# An antibody Fv against a site-specific integrase

The target is a site-specific integrase from unclassified Euryarchaeota, possibly just one domain of it.

Target sequence: MMIGCGYCVKTIRRGRYLYFWHYEDRGGRREQVEEYIGPSADPQARETVARRVSAYADRARLEMGRLVQITRAKMAEAA

Starting Fv, numbered sequentially along each chain: VH: DVQLVESGGGLVQPGGSRKLSCAASGFTFSKYGMHWVRQAPEMGLEWVAYISPKGDVKYYGDTVKGRFTISRDNPKNTLFLQMTSLRSEDTAMYYCARDNPGPRGQGTYIDYWGQGTSVTVSS VL: NIMLTQSPSSLAVSAGERVTMSCKSTQSLFESDNNKNLLAWYQQKPGQSPKLLIYWASTRASGVPDRFTGSGSGTDFTLTINSVQPEDLAVYYCHQDYDLDTFGGGTKLEIK

Computed backbone of the complex, before any changes:
């Protein structure tokens, strides 16, 4: 499992645009996913990126905790 | 696989209107900007319009600005081009095309094209 | 408006020959925030839709043979086909999306 997210700005067609990127595990394969958010100057677009980052971090934290619990249970069985 | 299928072309009289559709499949439609590009008989490619993934940003070529409207219905995976005040010089094959966002911090590019739908403006 | 001028408008070569075609822009296509030249090349075979060959001036799209090479920067760009094959019969277009979108007029490649 690989965890990561962030934002990037693309300057094209006379504009600057925010994208949210993050890694997801899909069918056992690691994929970088990108989501168009909106014009970078738009306060709502910037706020949306902040929410996406927070939501991703929360989900990743819970998944890491689940993996730790599973690993500890498997180690106890092997003993 | 990525598929783009245009429809809605045909014969129309000058001054008339026509709405083109492009059905998208094989990818998450709402993640991609989209284009319309046209090609008159025996001529080169002419960019017509662009729409952002959410539809919040739209751009038009000078020859169609004010007469054509690009739109999208993301739940239905469909791109549209509403054409009005049609002229003989609008006669062309109309392609829809997908705008790939590229890796982070880098530019975009058109990566897939449909087969096109033909519009003929004739009296 | 950014204009793209392609030259030559057409050419005919024998299979196996090296082909070079030019795309010149009225303005630099180098975008410093993206650190890329926003120019792409498309191939359109007779009766078919265009197909992406090269983006960002020099990056080959997936599945494109390595005989196709894009080069150049700023205002001057070149598409090279190192050893032309019969199936390379097509019109080649350059495209920019630095300021809106523009296509060049095309270069028609014929095989003798």
């Amino acid at each position: 499992m690989m965890i990561g997210c962030g934002y990037c700005v693309k300057t094209i067609r006379r504009g600057r645009y925010l994208y949210f990127w993050h890694y997801e595990d899909r069918g056992g394969r690691r994929e970088q996913v990108e989501e168009y958010i909106g014009p970078s100057a738009d306060p709502q677009a910037r706020e949306t990126v902040a929410r996406r980052v927070s939501a991703y971090a929360d989900r990743a934290r819970l998944e890491m905790g689940r993996l730790v619990q599973i690993t500890r249970a498997k180690m106890a069985e092997a003993a | 696989d990525v598929q783009l299928v245009e429809s809605g072309g045909g014969l129309v009289q000058p001054g008339g209107s026509r709405k083109l559709s492009c059905a998208a499949s094989g990818f998450t439609f709402s993640k991609y900007g989209m284009h319309w590009v046209r090609q008159a008989p025996e001529m080169g490619l002419e960019w017509v319009a662009y729409i952002s993934p959410k539809g919040d940003v739209k751009y038009y070529g000078d020859t169609v600005k004010g007469r054509f409207t690009i739109s999208r219905d993301n739940p239905k995976n469909t791109l549209f081009l509403q054409m009005t005040s049609l002229r003989s010089e609008d006669t062309a094959m109309y392609y829809c095309a997908r705008d790939n966002p590229g890796p982070r911090g880098q530019g975009t590019y058109i990566d897939y094209w449909g087969q096109g739908t033909s519009v003929t403006v004739s009296s | 408006n950014i204009m793209l001028t392609q030259s030559p408008s057409s050419l005919a070569v024998s299979a196996g020959e090296r082909v070079t075609m030019s795309c010149k822009s009225t303005q630099s296509l180098f975008e410093s925030d993206n650190n890329k030249n926003l120019l792409a090349w498309y191939q359109q075979k007779p009766g078919q839709s265009p197909k992406l060959l090269i983006y960002w001036a020099s990056t080959r799209a997936s599945g494109v043979p390595d005989r196709f090479t894009g080069s150049g920067s700023g205002t001057d760009f070149t598409l090279t086909i190192n050893s032309v094959q019969p199936e390379d019969l097509a019109v080649y277009y350059c495209h920019q999306d630095y300021d809106l979108d523009t296509f060049g007029g095309g270069t028609k490649l014929e095989i003798k």

All structures and outcomes here are model predictions, and none has been tested in the laboratory.

## The CDR loops

Q: What do VH Asp56Leu (CDR-H2), VH Pro101Arg (CDR-H3) and VL Leu100Glu (CDR-L3) do to the starting design?

A: They are expected to reduce affinity. Neither design docks convincingly, so contacts cannot explain the difference. The starting design remains the parent.

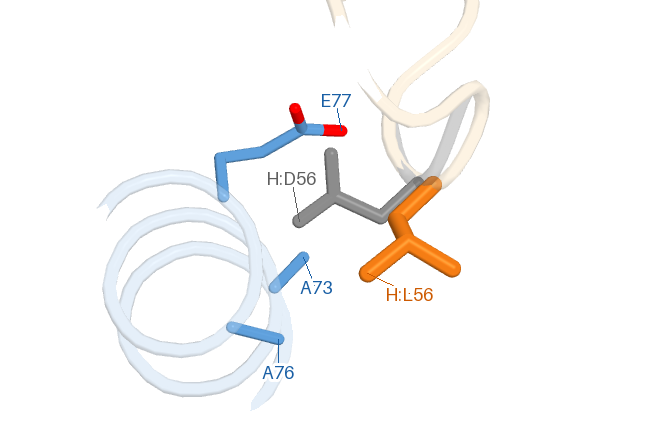
VH Asp56Leu near target Ala73, Ala76 and Glu77, with the parent overlaid on the candidate's pose (old side chain gray, new orange, target residues blue). In every panel, a dashed line is a polar contact in that particular model; the text follows the consensus of the predictions, so the two can differ.

Q: How does a candidate with VH Tyr59Gly (CDR-H2), VH Asp99Asn (CDR-H3) and VL Asp97Ser (CDR-L3) fare?

A: It underperforms in silico and is dropped. It removes an aromatic ring and two negative charges, but without a reliable pose the cause is unclear.

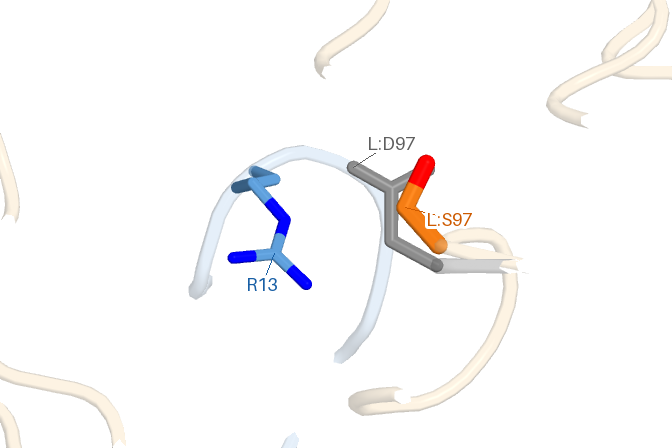
VL Asp97Ser near target Arg13, with the parent overlaid on the candidate's pose.

Q: What about VH Ser52Phe (CDR-H2), VL Asp33Asn (CDR-L1) and VL Leu100Ser?

A: This candidate is a better predicted binder and becomes the parent. A credible pose appears, with VH Phe52 resting against target Ile12, Tyr17 and Tyr36, a hydrophobic and aromatic patch well suited to a phenyl ring. VL Asn33 hydrogen-bonds to target Thr11 and Arg16, while VL Ser100 grazes target Arg13. The three mutations share the credit.

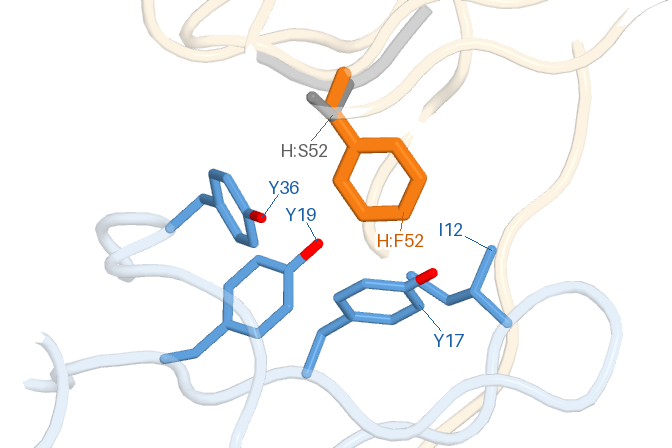
VH Ser52Phe with target Ile12, Tyr17, Tyr19 and Tyr36.

## CDR-H2 and the target surface it faces

Q: What is the effect of VH Tyr50Ile, in CDR-H2?

A: Predicted affinity is essentially unchanged, and the parent stays. Both side chains lie against target Arg13, so the ring seems dispensable. VL Asp99 gains a salt bridge to target Arg14, perhaps offsetting hydrogen bonds lost from VL Asn33 to target Arg16 and from VL Tyr98 to target Arg14.

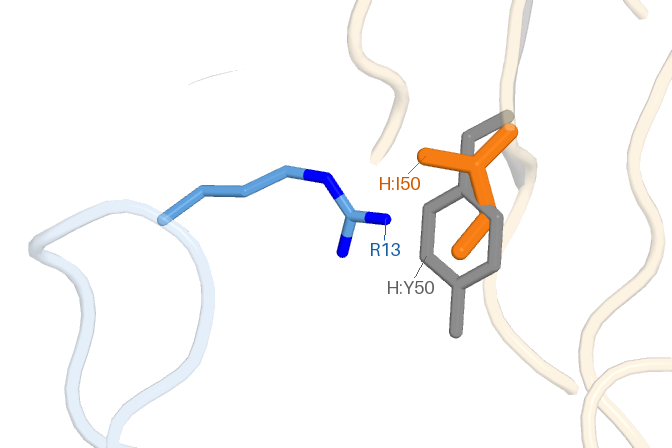
VH Tyr50Ile beside target Arg13.

Q: What happens with VH Phe52Asn?

A: The result is a far poorer predicted binder, which is discarded. The ring's contacts with target Ile12, Tyr17 and Tyr36 give way to an uncertain pose. A small polar amide probably cannot cover that patch, and this single mutation marks VH Phe52 as an anchor.

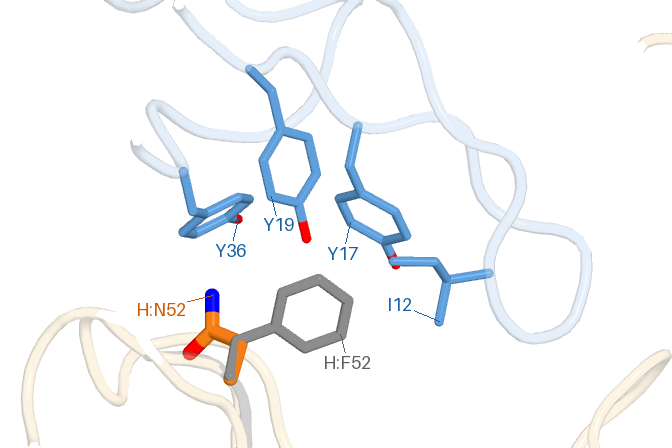
VH Phe52Asn with target Ile12, Tyr17, Tyr19 and Tyr36.

Q: And with VH Phe52Trp, VH Tyr59Val and VH Gly105Glu (CDR-H3)?

A: The candidate underperforms badly in silico, so the parent stands. No dependable pose remains. Tryptophan may be too large for the phenylalanine's site, and valine cannot reproduce VH Tyr59's hydrogen bond to target Tyr17 and may pack differently against target Arg13. Glutamate also adds charge where VH Gly105 skimmed target Cys8, Lys10 and Glu34. Any of these could be responsible.

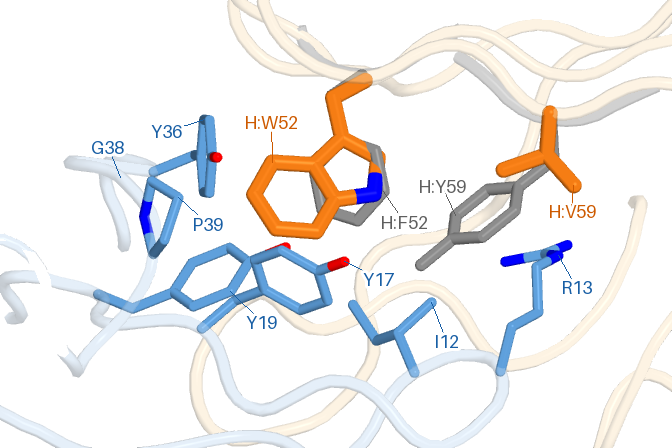
VH Phe52Trp and Tyr59Val amid target Ile12, Arg13, Tyr17, Tyr19 and Tyr36.

## Around target Arg14 and Tyr17

Q: What does VL Glu31Thr do in CDR-L1?

A: It is expected to reduce affinity and is not kept. The glutamate lies against target Thr11 and forms a salt bridge with target Arg14. Threonine is shorter and neutral, which may explain why the pose becomes unreliable.

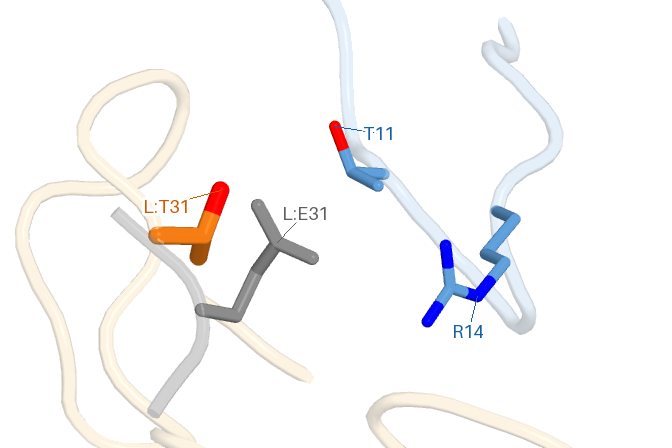
VL Glu31Thr with target Thr11 and Arg14.

Q: How does VH Val57Leu, in CDR-H2, compare with the parent?

A: It is a poorer predicted binder and is set aside. Valine sits against target Tyr17, whereas the leucine candidate has no well-defined pose. Both residues are hydrophobic, so length or branching is the likelier problem.

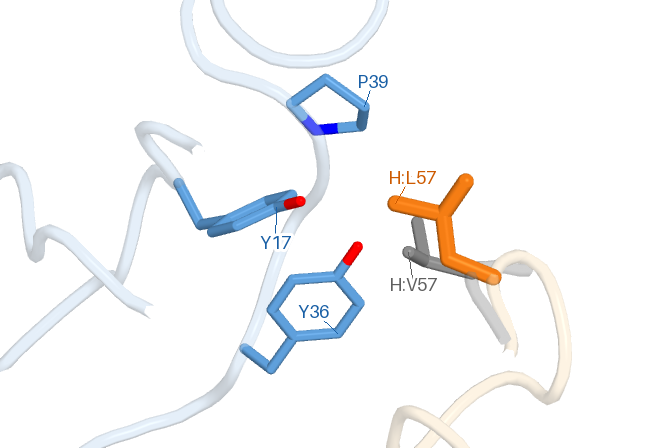
VH Val57Leu with target Tyr17, Tyr36 and Pro39.

Q: What follows from VH Val57Tyr with VL Asp97Ala and VL Tyr98Glu, both in CDR-L3?

A: They are expected to reduce affinity sharply, and the parent is retained. Docking again becomes uncertain. The mutations remove VL Asp97's salt bridge to target Arg13 and the VL Tyr98 side chain, which packs against and hydrogen-bonds to target Arg14. They also enlarge VH position 57, as leucine did. Their separate costs are unknown.

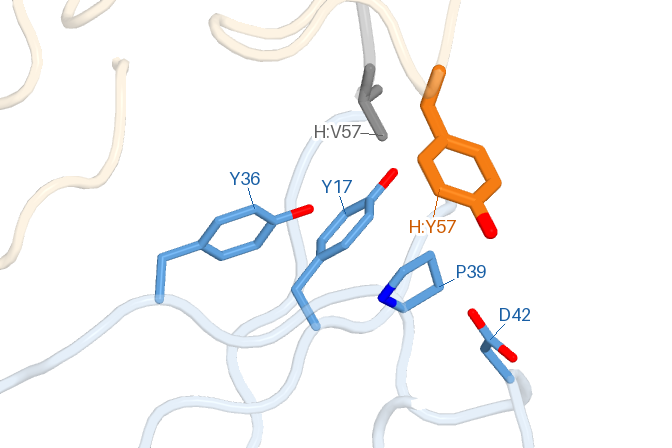
VH Val57Tyr with target Tyr17, Tyr36, Pro39 and Asp42.

## The periphery and the surroundings of target Arg13

Q: How do VH Lys31Asn (CDR-H1), VH Pro103Lys (CDR-H3) and VL Asp99Leu (CDR-L3) perform?

A: Together they outperform the parent in silico and are carried forward, though the contacts hardly explain why. Neither residue at VH position 31 engages the target consistently. VH Lys103, like the proline, brushes target Lys10 and Glu34, adding Gln32, and its charge may suit the glutamate. VL Leu99 only grazes target Arg13 and Arg14, whereas the aspartate leaned on the latter. VH Val57 loses its packing against target Tyr17.

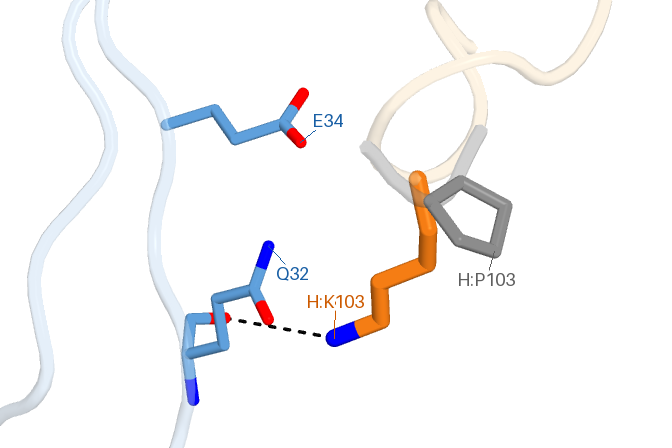
VH Pro103Lys near target Gln32 and Glu34.

Q: What comes of VH His35Trp (CDR-H1), VH Tyr50Trp and VL Ser100Leu?

A: This much poorer predicted binder is rejected. All three original residues touch target Arg13, VH Tyr50 firmly and the others lightly. Enlarging them together plausibly crowds out the arginine, and no trustworthy pose survives.

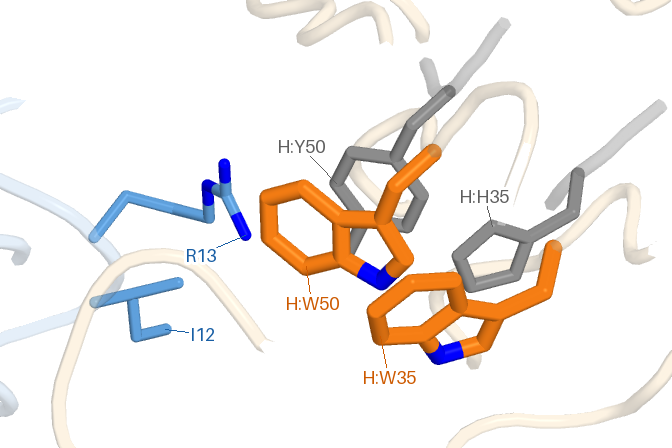
VH Tyr50Trp and His35Trp with target Ile12 and Arg13.

Q: What does VH Tyr59Arg do?

A: It is expected to enhance affinity, giving a new parent. The tyrosine packed against target Arg13 and hydrogen-bonded to target Tyr17, while the arginine makes no lasting contact. However, target Arg13 gains a hydrogen bond from VH His35, a salt bridge with VH Asp99 and packing from VL Asp97. Removing the ring may let it settle among these partners, outweighing the lost tyrosine contacts and a lost hydrogen bond from VL Asn33 to target Arg16.

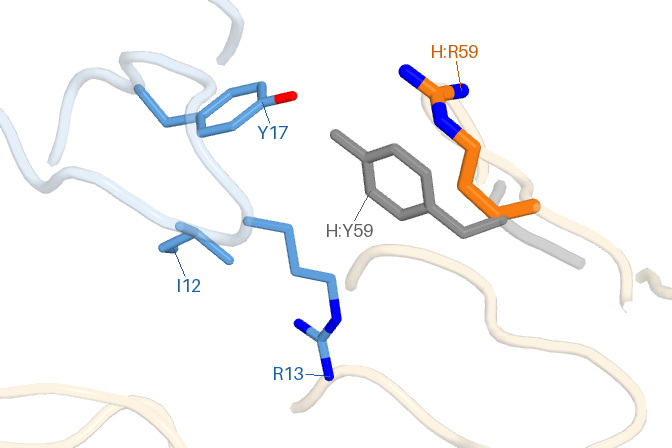
VH Tyr59Arg with target Ile12, Arg13 and Tyr17.

Q: How does a candidate carrying VH Tyr50Ile, VH Arg59Tyr and VH Thr108Ser (CDR-H3) fare?

A: It underperforms by a wide margin in silico and is abandoned. VH Tyr59 recovers its old contacts and VH Ile50 still meets target Arg13, but VH Ser108 loses the threonine's packing against target Ile12. Target Arg13 loses its bonds to VH His35 and Asp99, and target Arg14 its salt bridge with VL Glu31. Added contacts from VH Val57, Lys103 and Arg104 to target Tyr17, Gln32 and Tyr23, respectively, apparently do not compensate. Undoing the previous gain probably contributes.

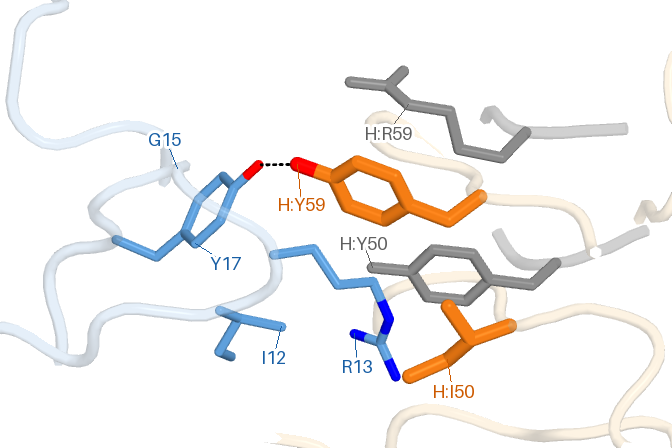
VH Arg59Tyr and Tyr50Ile with target Ile12, Arg13, Gly15 and Tyr17.

## CDR-H3 beside target Ile12

Q: What is the effect of VH Asp99Glu, VH Gly105Trp and VH Thr108Glu?

A: The candidate roughly matches the parent in silico and does not replace it. VH Glu99 keeps the salt bridge to target Arg13, VH Trp105 finds no stable partner, and VH Glu108 trades packing against target Ile12 for glancing contacts with target Thr11, Ile12 and Arg13. VL Asn33 regains its bond to target Arg16. Meanwhile, target Arg13 loses the VH His35 bond and VL Asp97 packing, and VL Asn34 releases the target Thr11 backbone. The changes may cancel out.

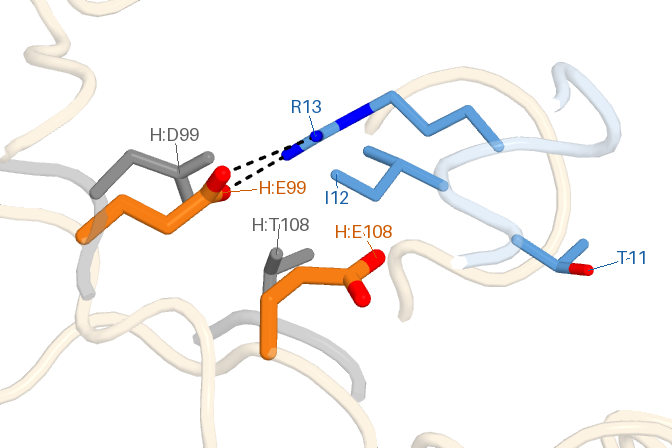
VH Thr108Glu and Asp99Glu with target Thr11, Ile12 and Arg13.

Q: What about VH Tyr50Ile, VH Asp99Leu, VH Thr108Ser and VL Leu38Gln (CDR-L1)?

A: The combination is a better predicted binder and is adopted. VH Ile50 keeps the packing against target Arg13, and this time VH Ser108 holds target Ile12. VH Leu99 gives up the salt bridge for a light touch on target Ile12, while VL position 38 still has no consistent contact.

Backbone-involving hydrogen bonds form between VH Asn31 and target Glu34 and between VL Ser100 and target Arg13. The backbone bond from VH Pro101 to target Lys10 disappears, as do the VH His35 and VL Asp97 interactions noted above. No single mutation can claim the gain, but VH Ile50 and Ser108 are evidently tolerated alongside VH Arg59 and these other changes.

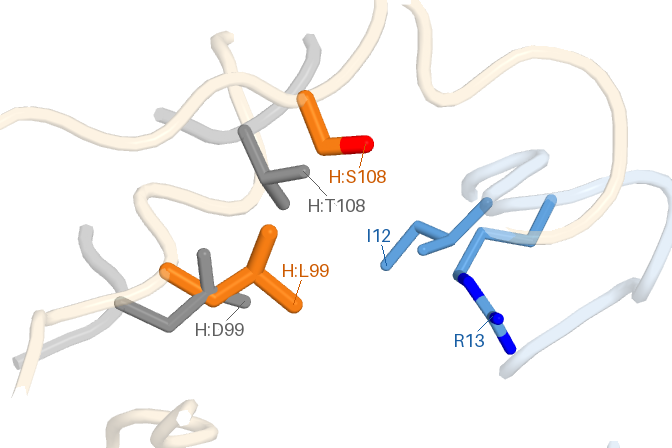
VH Thr108Ser and Asp99Leu with target Ile12 and Arg13.

## The whole interface

That candidate is the best overall, a far better predicted binder than the starting design, although its modelled interface is only moderately certain. It carries VH Lys31Asn, Tyr50Ile, Ser52Phe, Tyr59Arg, Asp99Leu, Pro103Lys and Thr108Ser, plus VL Asp33Asn, Leu38Gln, Asp99Leu and Leu100Ser.

Final Fv: VH: DVQLVESGGGLVQPGGSRKLSCAASGFTFSNYGMHWVRQAPEMGLEWVAIIFPKGDVKRYGDTVKGRFTISRDNPKNTLFLQMTSLRSEDTAMYYCARLNPGKRGQGSYIDYWGQGTSVTVSS VL: NIMLTQSPSSLAVSAGERVTMSCKSTQSLFESNNNKNQLAWYQQKPGQSPKLLIYWASTRASGVPDRFTGSGSGTDFTLTINSVQPEDLAVYYCHQDYLSDTFGGGTKLEIK

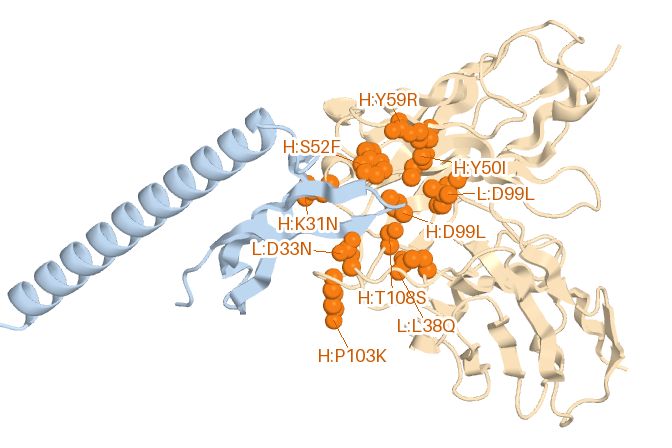
The final complex, with the target pale blue, the binder pale orange and side chains that differ from the start as orange spheres.

The predictions favor phenylalanine at VH position 52, covering target Ile12, Tyr17 and Tyr36. VH Pro53, Lys54 and Asp56 surround that last tyrosine, and CDR-H3 extends the contact to target Cys8, Lys10, Ile12 and Tyr19.

For the target's arginine loop, they favor packing combined with polar partners. VH Ile50, the VL Ser100 backbone and the acidic VL Asp101 hold target Arg13, while the aromatic VL Tyr98 holds target Arg14. VL Glu31, Asn33 and Asn34 meet target Thr11. At VH position 59, arginine is preferred to tyrosine, apparently for indirect reasons, and the VH Asp99 salt bridge appears dispensable.

The predictions argue against a small polar residue at VH position 52, larger residues at VH position 57 and threonine in place of VL Glu31. Less certainly, because the mutations came in groups, they also discourage crowding target Arg13 with bulky side chains or removing VL Asp97 and Tyr98.